The target is the response receiver CheY associated with class 34H MCPs, from Geobacteraceae.

Target sequence: MKILLVDDSFITRQWIKDTLSPLGECDIAANGEEAILAYKLAFEAQKPYDLICMDLLMPVMDGNQALRAIRAVEQASRISAVHQVKVIMITACDDPKTRLDPTFLNGSTAFLVKPFTAEDLLQEIINLGLYQ

Starting minibinder sequence: SNFKPRFAEKWKKLLDSGKLEDLIDLRGLLIEIIPAYLSAIRNSGDGPKNTERTVILVMYIELFLHAFRKYLIRKARENQ

A model of the two together, with the target as the first chain:
Amino acid sequence: MKILLVDDSFITRQWIKDTLSPLGECDIAANGEEAILAYKLAFEAQKPYDLICMDLLMPVMDGNQALRAIRAVEQASRISAVHQVKVIMITACDDPKTRLDPTFLNGSTAFLVKPFTAEDLLQEIINLGLYQ
Amino acid sequence: SNFKPRFAEKWKKLLDSGKLEDLIDLRGLLIEIIPAYLSAIRNSGDGPKNTERTVILVMYIELFLHAFRKYLIRKARENQ
């Protein structure tokens, strides 16, 4: 599995990386702009990410915009919903506006609310159909 | 585990208001959380479970800082 972790918190990010390392190789992006670039480079290289974990709980994080940009690339490339990259949005709370946005309302986007355990994270990966 | 789901729900209700009284309530919850986690870490010894407890404590601190940022934004708006 090819995984992108988007988070600028070194403690939480390293713990997530260690939790997910048995499942695949993890690349790091520090913000939404780096995440979009990493996604596009992997997509163009024919080695797309299977999972993106995007931590929204940072003062300069533009992860909602990054997800919109990534989903727009998929739509322009005519990627079907089944083949969209799976995304876990890590957040402080479920934003009702985000929940109602069509970009986020599909089986390829999940939300994980802090605080969470390693078991909670792995369960969301299972629910996305990526593990087992 | 029992502690996590109910506490997260309480924190959700208080995190985004930007109100000072909600920030004070969140501080009160944090004051309870910190000693509970440090006690559990002390009583359990070293290991991956204590690493997770430490990271969960860091996550609670991150949530408080998020609420504090919301308060500061609201305060800035009120100055206009």

Every structure and binding effect described here is predicted by computer, not measured.

## Trial 1: V55F

Does the model suggest that V55F makes the binder stick better?

Prediction: No, it makes binding worse. Val55, in binder helix 3, rests against the target's Trp15. Phenylalanine keeps that contact, but binder Lys12 loses target Val113 and binder Leu63 loses target Leu57. The bulkier ring may nudge the binder out of position, so the starting design remains the baseline.

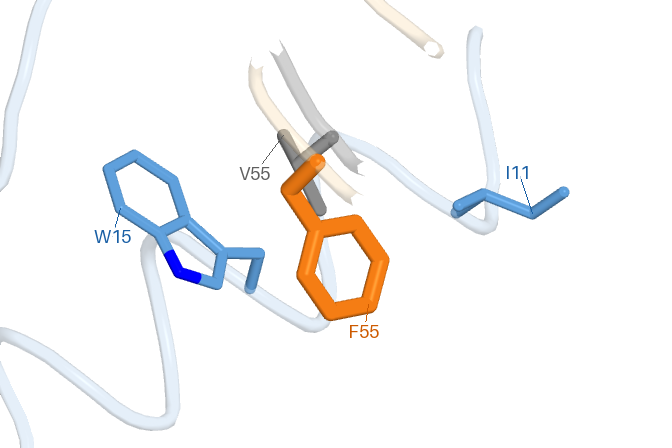
V55F beside target Ile11 and Trp15, with the old side chain gray, the new one orange and target residues blue. Only one of the repeated predictions is pictured each time, with dashes for its possible hydrogen bonds; the text goes by what most predictions agree on, which may be fewer bonds.

## Trial 2: E52A

Can I order E52A without expecting to lose binding?

Prediction: No, binding likely drops. Glu52, in binder helix 3, lies against target Trp15 and Thr117 and hydrogen-bonds to the backbone of Ala118. Alanine, short and nonpolar, keeps none of this, and the Lys12 and Leu63 contacts lost in trial 1 disappear again. Glutamate stays.

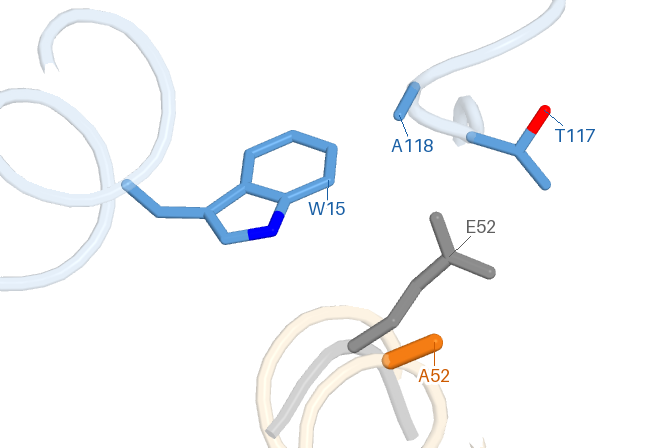
E52A with target Trp15, Thr117 and Ala118.

## Trial 3: P48K/T51I

Relative to the baseline, would P48K/T51I be expected to raise or lower binding?

Prediction: Raise it, most likely. Both positions are in binder helix 3. Residue 48 has no lasting target contact before or after, and residue 51 only grazes target Trp15 either way, so contacts do not explain the gain. Replacing proline or threonine could steady the helix, but neither mutation is tested alone. Both enter the baseline.

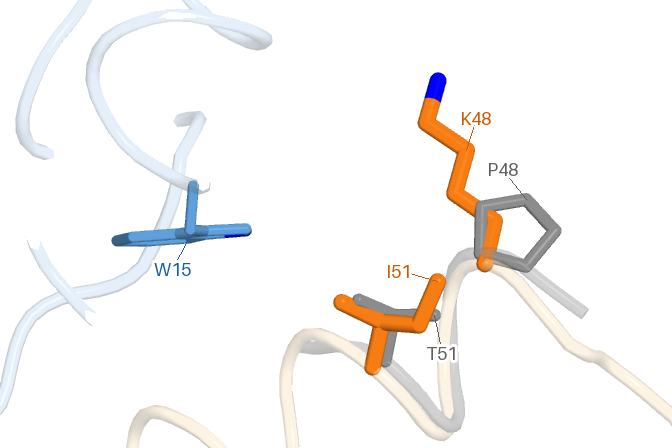
P48K/T51I with target Trp15.

## Trial 4: V55K

How does V55K change predicted affinity?

Prediction: Probably lowers it sharply. The model can no longer place the binder reliably. Lysine puts a long, charged side chain where valine met target Trp15. Together with V55F, this suggests that the spot suits something compact and nonpolar, and valine is kept.

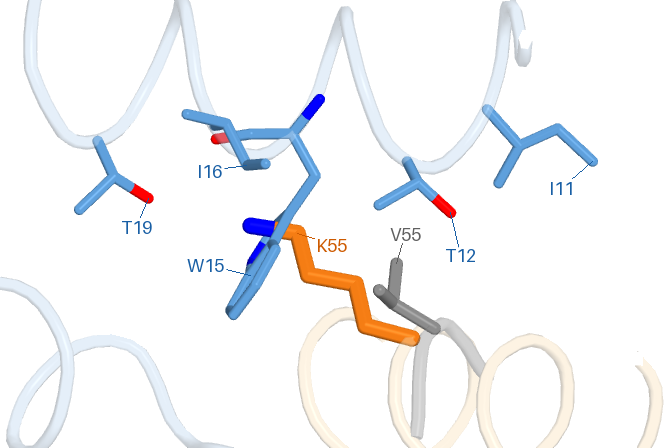
V55K laid onto the earlier pose, near target Ile11, Thr12 and Trp15.

## Trial 5: Y60N/E62R

Is Y60N/E62R predicted to help the binder stick?

Prediction: No, it makes binding much worse. No trustworthy complex emerges. In the baseline's helix 3, Tyr60 leans on target Pro115, while Glu62 forms a salt bridge with target Lys114 and sits near the like-charged Asp55. Asparagine gives up the aromatic ring, and arginine would bring positive charge toward Lys114. Either could be responsible, and both are discarded.

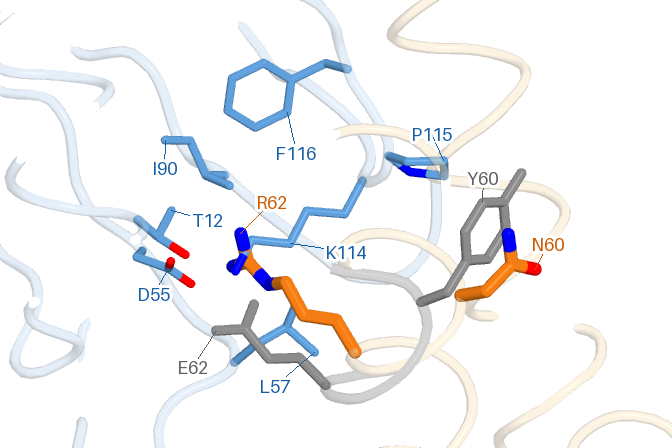
Y60N/E62R laid onto the earlier pose, with target Asp55, Lys114 and Pro115.

## Trial 6: K12R

Going by the model, is K12R safe to order?

Prediction: Yes, binding should hold steady. In binder helix 1, Lys12 touches Val113 on a target strand, whereas arginine touches Cys93 in a loop. One long, positive side chain seems to serve about as well as the other, and the baseline keeps lysine.

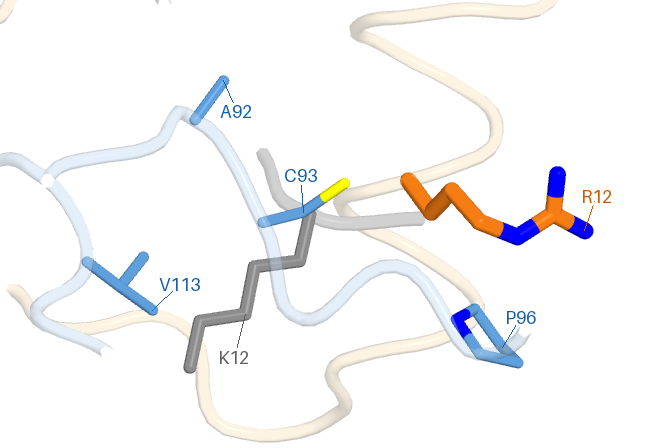
K12R with target Cys93 and Val113.

## Trial 7: M59L/E62Y

Would M59L/E62Y be expected to raise or lower binding?

Prediction: Lower it greatly, most likely. The binder's placement becomes uncertain. Met59, in binder helix 3, nestles among target Trp15, Lys114, Pro115 and Phe116. Leucine changes the shape offered to them, while tyrosine replaces Glu62's salt-bridging group with a bulky ring. This trial cannot separate the two effects, and neither mutation is kept.

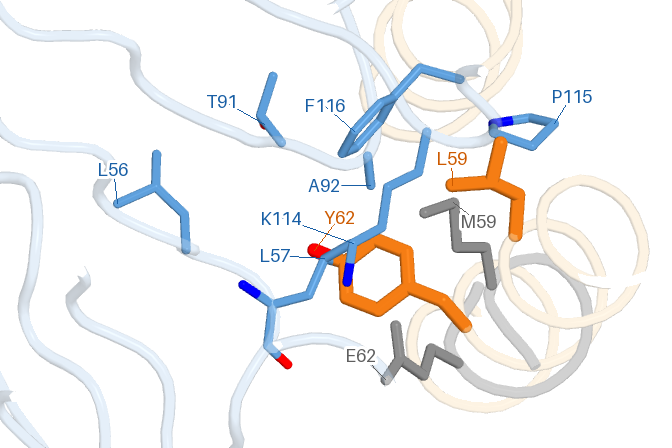
M59L/E62Y laid onto the earlier pose, with target Leu57, Lys114, Pro115 and Phe116.

## Trial 8: E52S

What does E52S do to computed affinity?

Prediction: Probably lowers it a great deal. Serine only brushes target Trp15, giving up glutamate's contact with Thr117 and its hydrogen bond to Ala118. Binder Glu62 is no longer close to target Asp55, but any relief from repulsion does not compensate. Polarity without reach seems insufficient, so Glu52 stays.

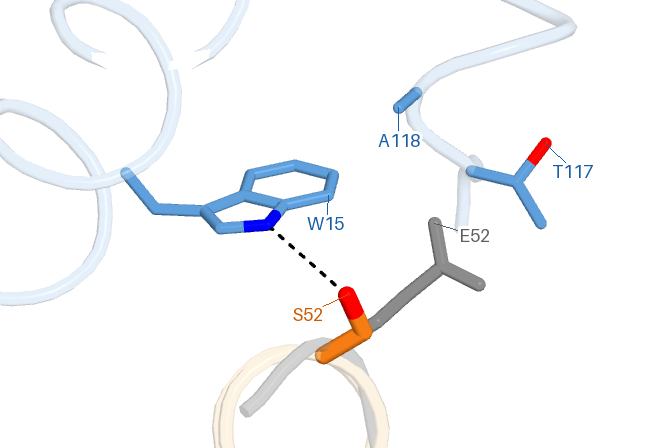
E52S with target Trp15, Thr117 and Ala118.

## Trial 9: E62G

Does E62G make the modelled binder stick better?

Prediction: No, it makes binding far worse. The model finds no convincing arrangement. Glycine leaves nothing to pair with target Lys114, and its flexibility may also loosen binder helix 3. The baseline is unchanged.

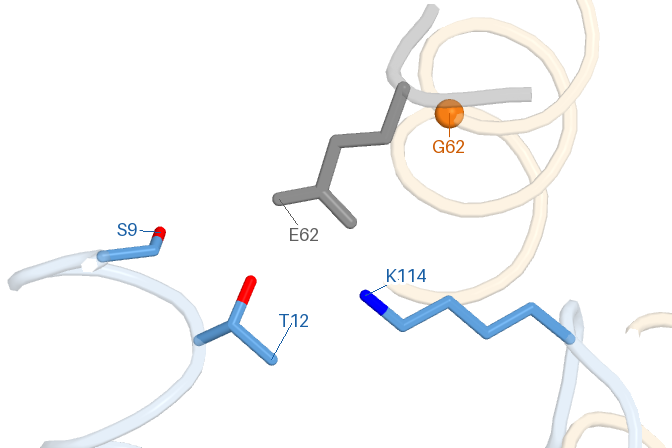
E62G laid onto the earlier pose, with target Ser9, Thr12 and Lys114.

## Trial 10: E52D/M59F

Can I order E52D/M59F and expect to keep binding?

Prediction: No, binding likely drops steeply. The complex is too uncertain to show new contacts. Aspartate keeps Glu52's charge but may fall short of the target's Ala118 backbone, and a rigid phenylalanine may not fit where Met59 lies between target Trp15 and Phe116. The cause is unresolved, and the pair is dropped.

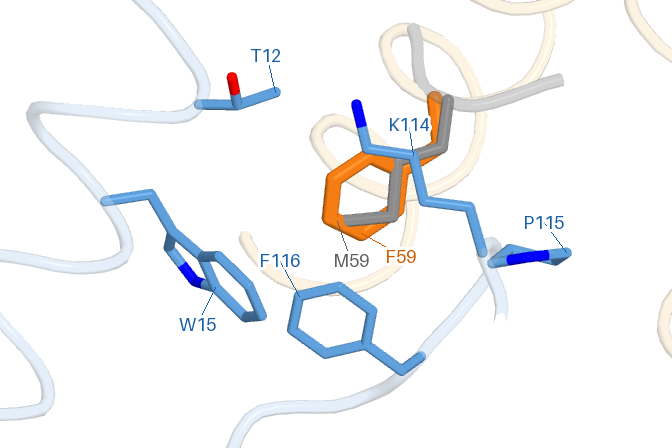
M59F with target Trp15, Lys114, Pro115 and Phe116.

## Trial 11: E52P/L63F

Against the baseline, should E52P/L63F raise or lower predicted binding?

Prediction: Lower it substantially, most likely. No dependable binding mode appears. Proline removes Glu52's hydrogen-bonding side chain and can distort binder helix 3. Farther along that helix, phenylalanine may crowd the space Leu63 fills against target Leu57, Ala92 and Lys114. Either could account for the loss, and neither goes forward.

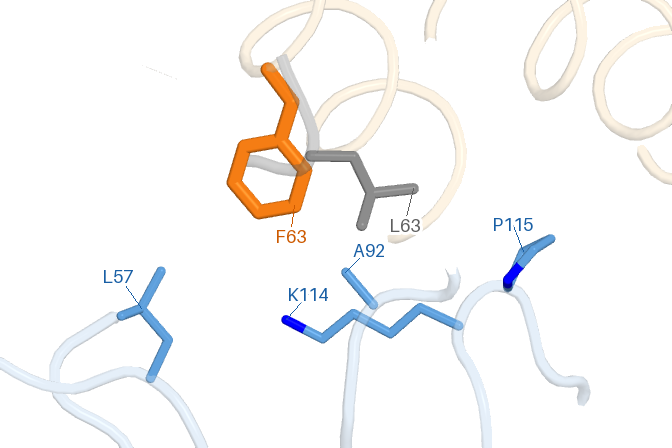
L63F with target Leu57, Ala92 and Lys114.

## Trial 12: M59L

How does M59L alone change modelled affinity?

Prediction: Probably lowers it severely. The binder again lacks a reliable position, so this mutation would have been enough to cause the loss in trial 7. Leucine is hydrophobic too, but it is branched and shorter. Methionine's slender, flexible chain may be what lets it reach both target Trp15 and the Lys114–Phe116 loop, and it stays.

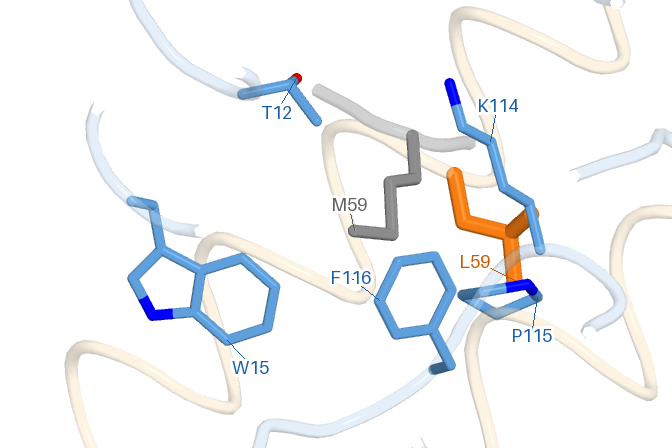
M59L laid onto the earlier pose, with target Trp15, Lys114, Pro115 and Phe116.

## Trial 13: K4Q

Is K4Q expected to make the binder stick better?

Prediction: No, binding stays roughly where it was. In the baseline, Lys4 of helix 1 just grazes target Thr117. Glutamine lightly touches Pro115, Phe116, Thr117 and Asp120, while binder His66 loses target Ala92. Positive charge seems dispensable here, but with no gain, lysine remains.

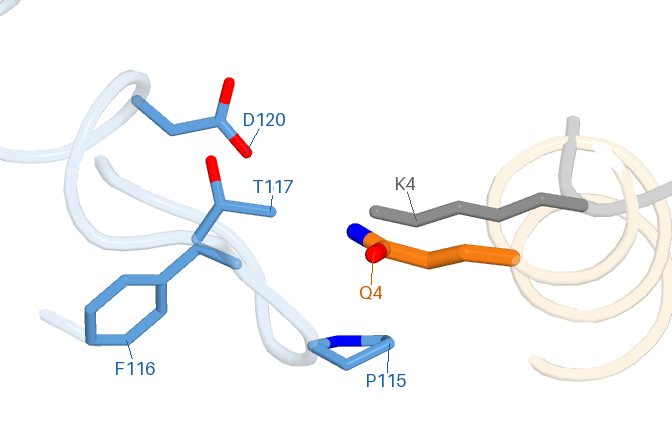
K4Q with target Pro115, Phe116, Thr117 and Asp120.

## Trial 14: E62Q

Could I order E62Q without a predicted loss of binding?

Prediction: Yes, binding should hold steady. Glutamine trades the salt bridge with target Lys114 for a hydrogen bond, and no longer puts negative charge near target Asp55. These effects may offset each other. A polar group at the right distance apparently matters more than charge, and the baseline retains Glu62.

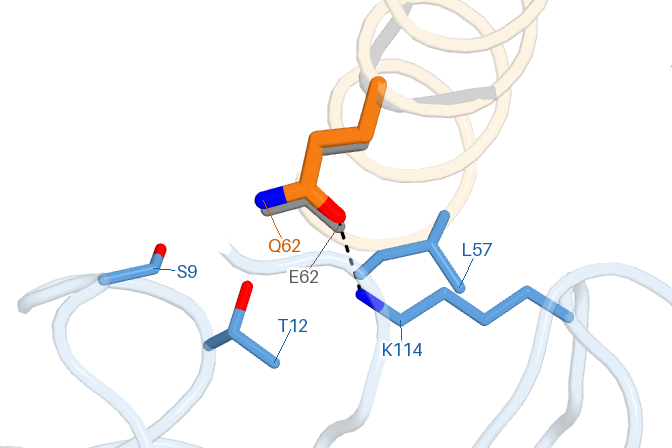
E62Q with target Ser9, Thr12 and Lys114.

## Trial 15: I56K

Would I56K be expected to raise or lower binding to the target?

Prediction: Lower it considerably, most likely. Ile56, in binder helix 3, skims target Pro115, Phe116 and Thr117. Lysine settles against Pro115, and binder Lys12 and Val58 gain target Cys93 and Ile11, respectively. However, binder Glu52 loses target Trp15 and binder His66 loses target Ala92. A charge beside this largely nonpolar patch may shift the fit, so isoleucine stays.

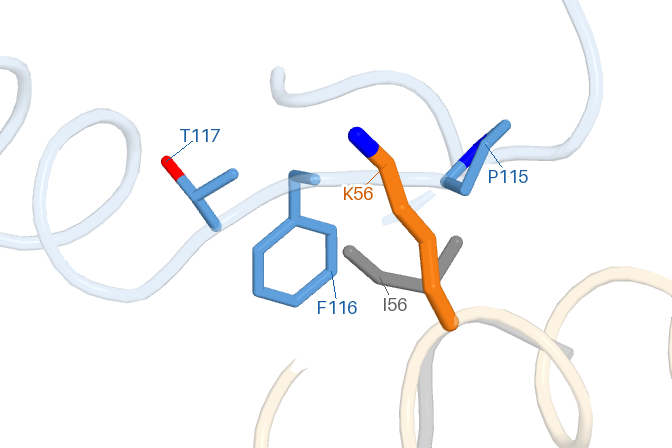
I56K with target Pro115, Phe116 and Thr117.

## Trial 16: K4I/E52R

How does K4I/E52R affect predicted affinity?

Prediction: Probably lowers it steeply. Ile4 rests on target Pro115. Arg52 keeps target Thr117 and forms a salt bridge with Glu119, but loses Trp15 and the Ala118 hydrogen bond. Binder Ala8 and Trp11 gain target Cys93 and Ala92, respectively, while binder Leu15 and His66 leave Ala92. Losing glutamate fits the earlier results, though K4I may contribute. Neither is kept.

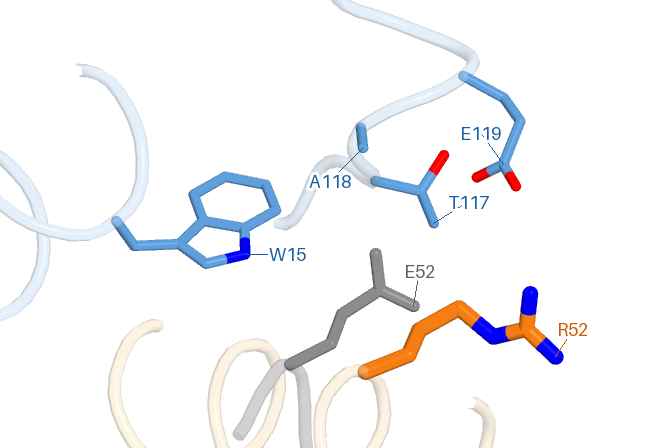
E52R with target Trp15, Thr117, Ala118 and Glu119.

## Trial 17: K12F/E52D

Does the model have K12F/E52D sticking better?

Prediction: No, it makes binding much worse. Phe12 meets target Cys93 instead of Val113, and binder Val58 gains target Ile11. Asp52 hardly reaches target Trp15 and loses Thr117 and the Ala118 hydrogen bond. The shorter acid is a plausible cause, but neither mutation is isolated. The baseline stands.

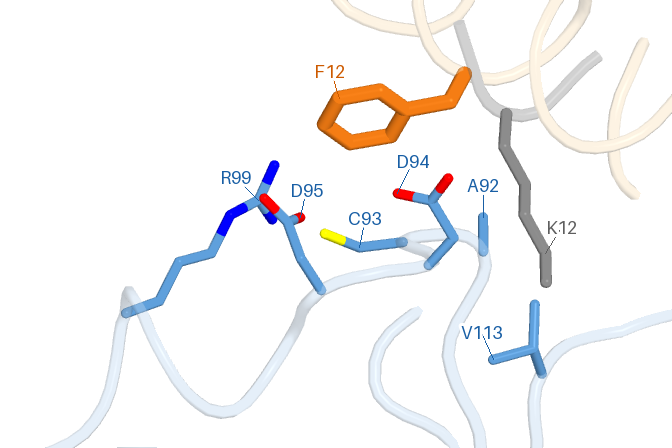
K12F with target Ala92, Cys93 and Val113.

## Trial 18: P5K

Can I order P5K without expecting weaker binding?

Prediction: Yes, binding should improve. Position 5, in binder helix 1, makes no stable target contact with either side chain. However, neighboring Lys4 now hydrogen-bonds to the backbone of target Pro115, and binder Trp11 meets target Ala92 and Cys93. Binder Leu15 and His66 leave Ala92, and binder Glu62 no longer sits close to target Asp55. Removing proline may let helix 1 settle differently. P5K joins the baseline.

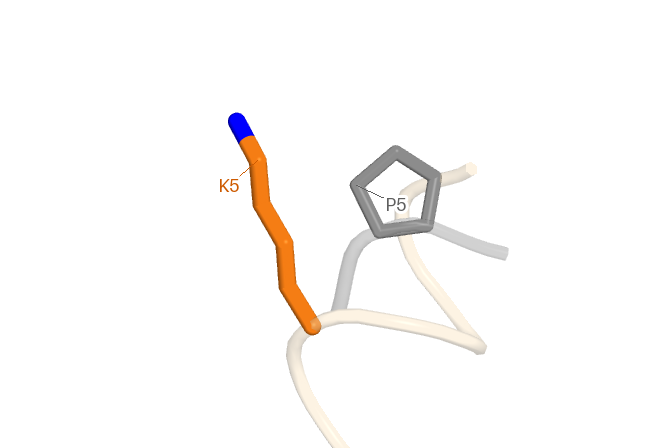
P5K, with the old binder laid onto the new pose and no target residue close enough to draw.

## The resulting design

The best design carries P5K/P48K/T51I and is predicted to bind far better than the starting one.

Final sequence: SNFKKRFAEKWKKLLDSGKLEDLIDLRGLLIEIIPAYLSAIRNSGDGKKNIERTVILVMYIELFLHAFRKYLIRKARENQ

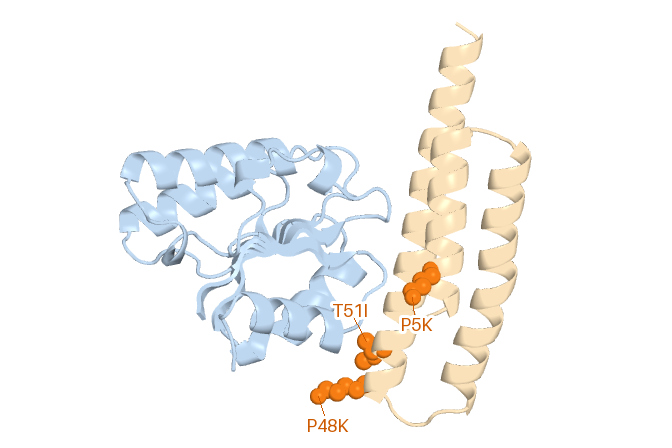
The final complex, with the target pale blue, the binder pale orange and the mutated side chains as orange spheres.

## What this target wants

The predictions favor an interface carried by binder helix 3. Position 52 prefers glutamate, which spans target Trp15 and Thr117 to reach the Ala118 backbone. Position 55 suits compact valine against Trp15, and position 59 suits flexible methionine between Trp15 and the Lys114–Phe116 loop. Position 62 takes glutamate or glutamine facing Lys114, with the final glutamate also hydrogen-bonding to target Ser9 and Thr12.

Nonpolar Ile56 and aromatic Tyr60 cover target Pro115, and binder Leu63 meets target Ala92 and Lys114, though positions 60 and 63 are never varied alone. Helix 1 adds contacts with target Ala92, Cys93 and Pro115, and tolerates glutamine at 4 or arginine at 12.

The predictions argue against shortening residue 52, phenylalanine at 55, lysine at 55 or 56, leucine at 59 and glycine at 62. They favor preserving these core contacts and exploring nearby, since both computed gains come from positions with little or no target contact, and both include replacing a helix proline with lysine.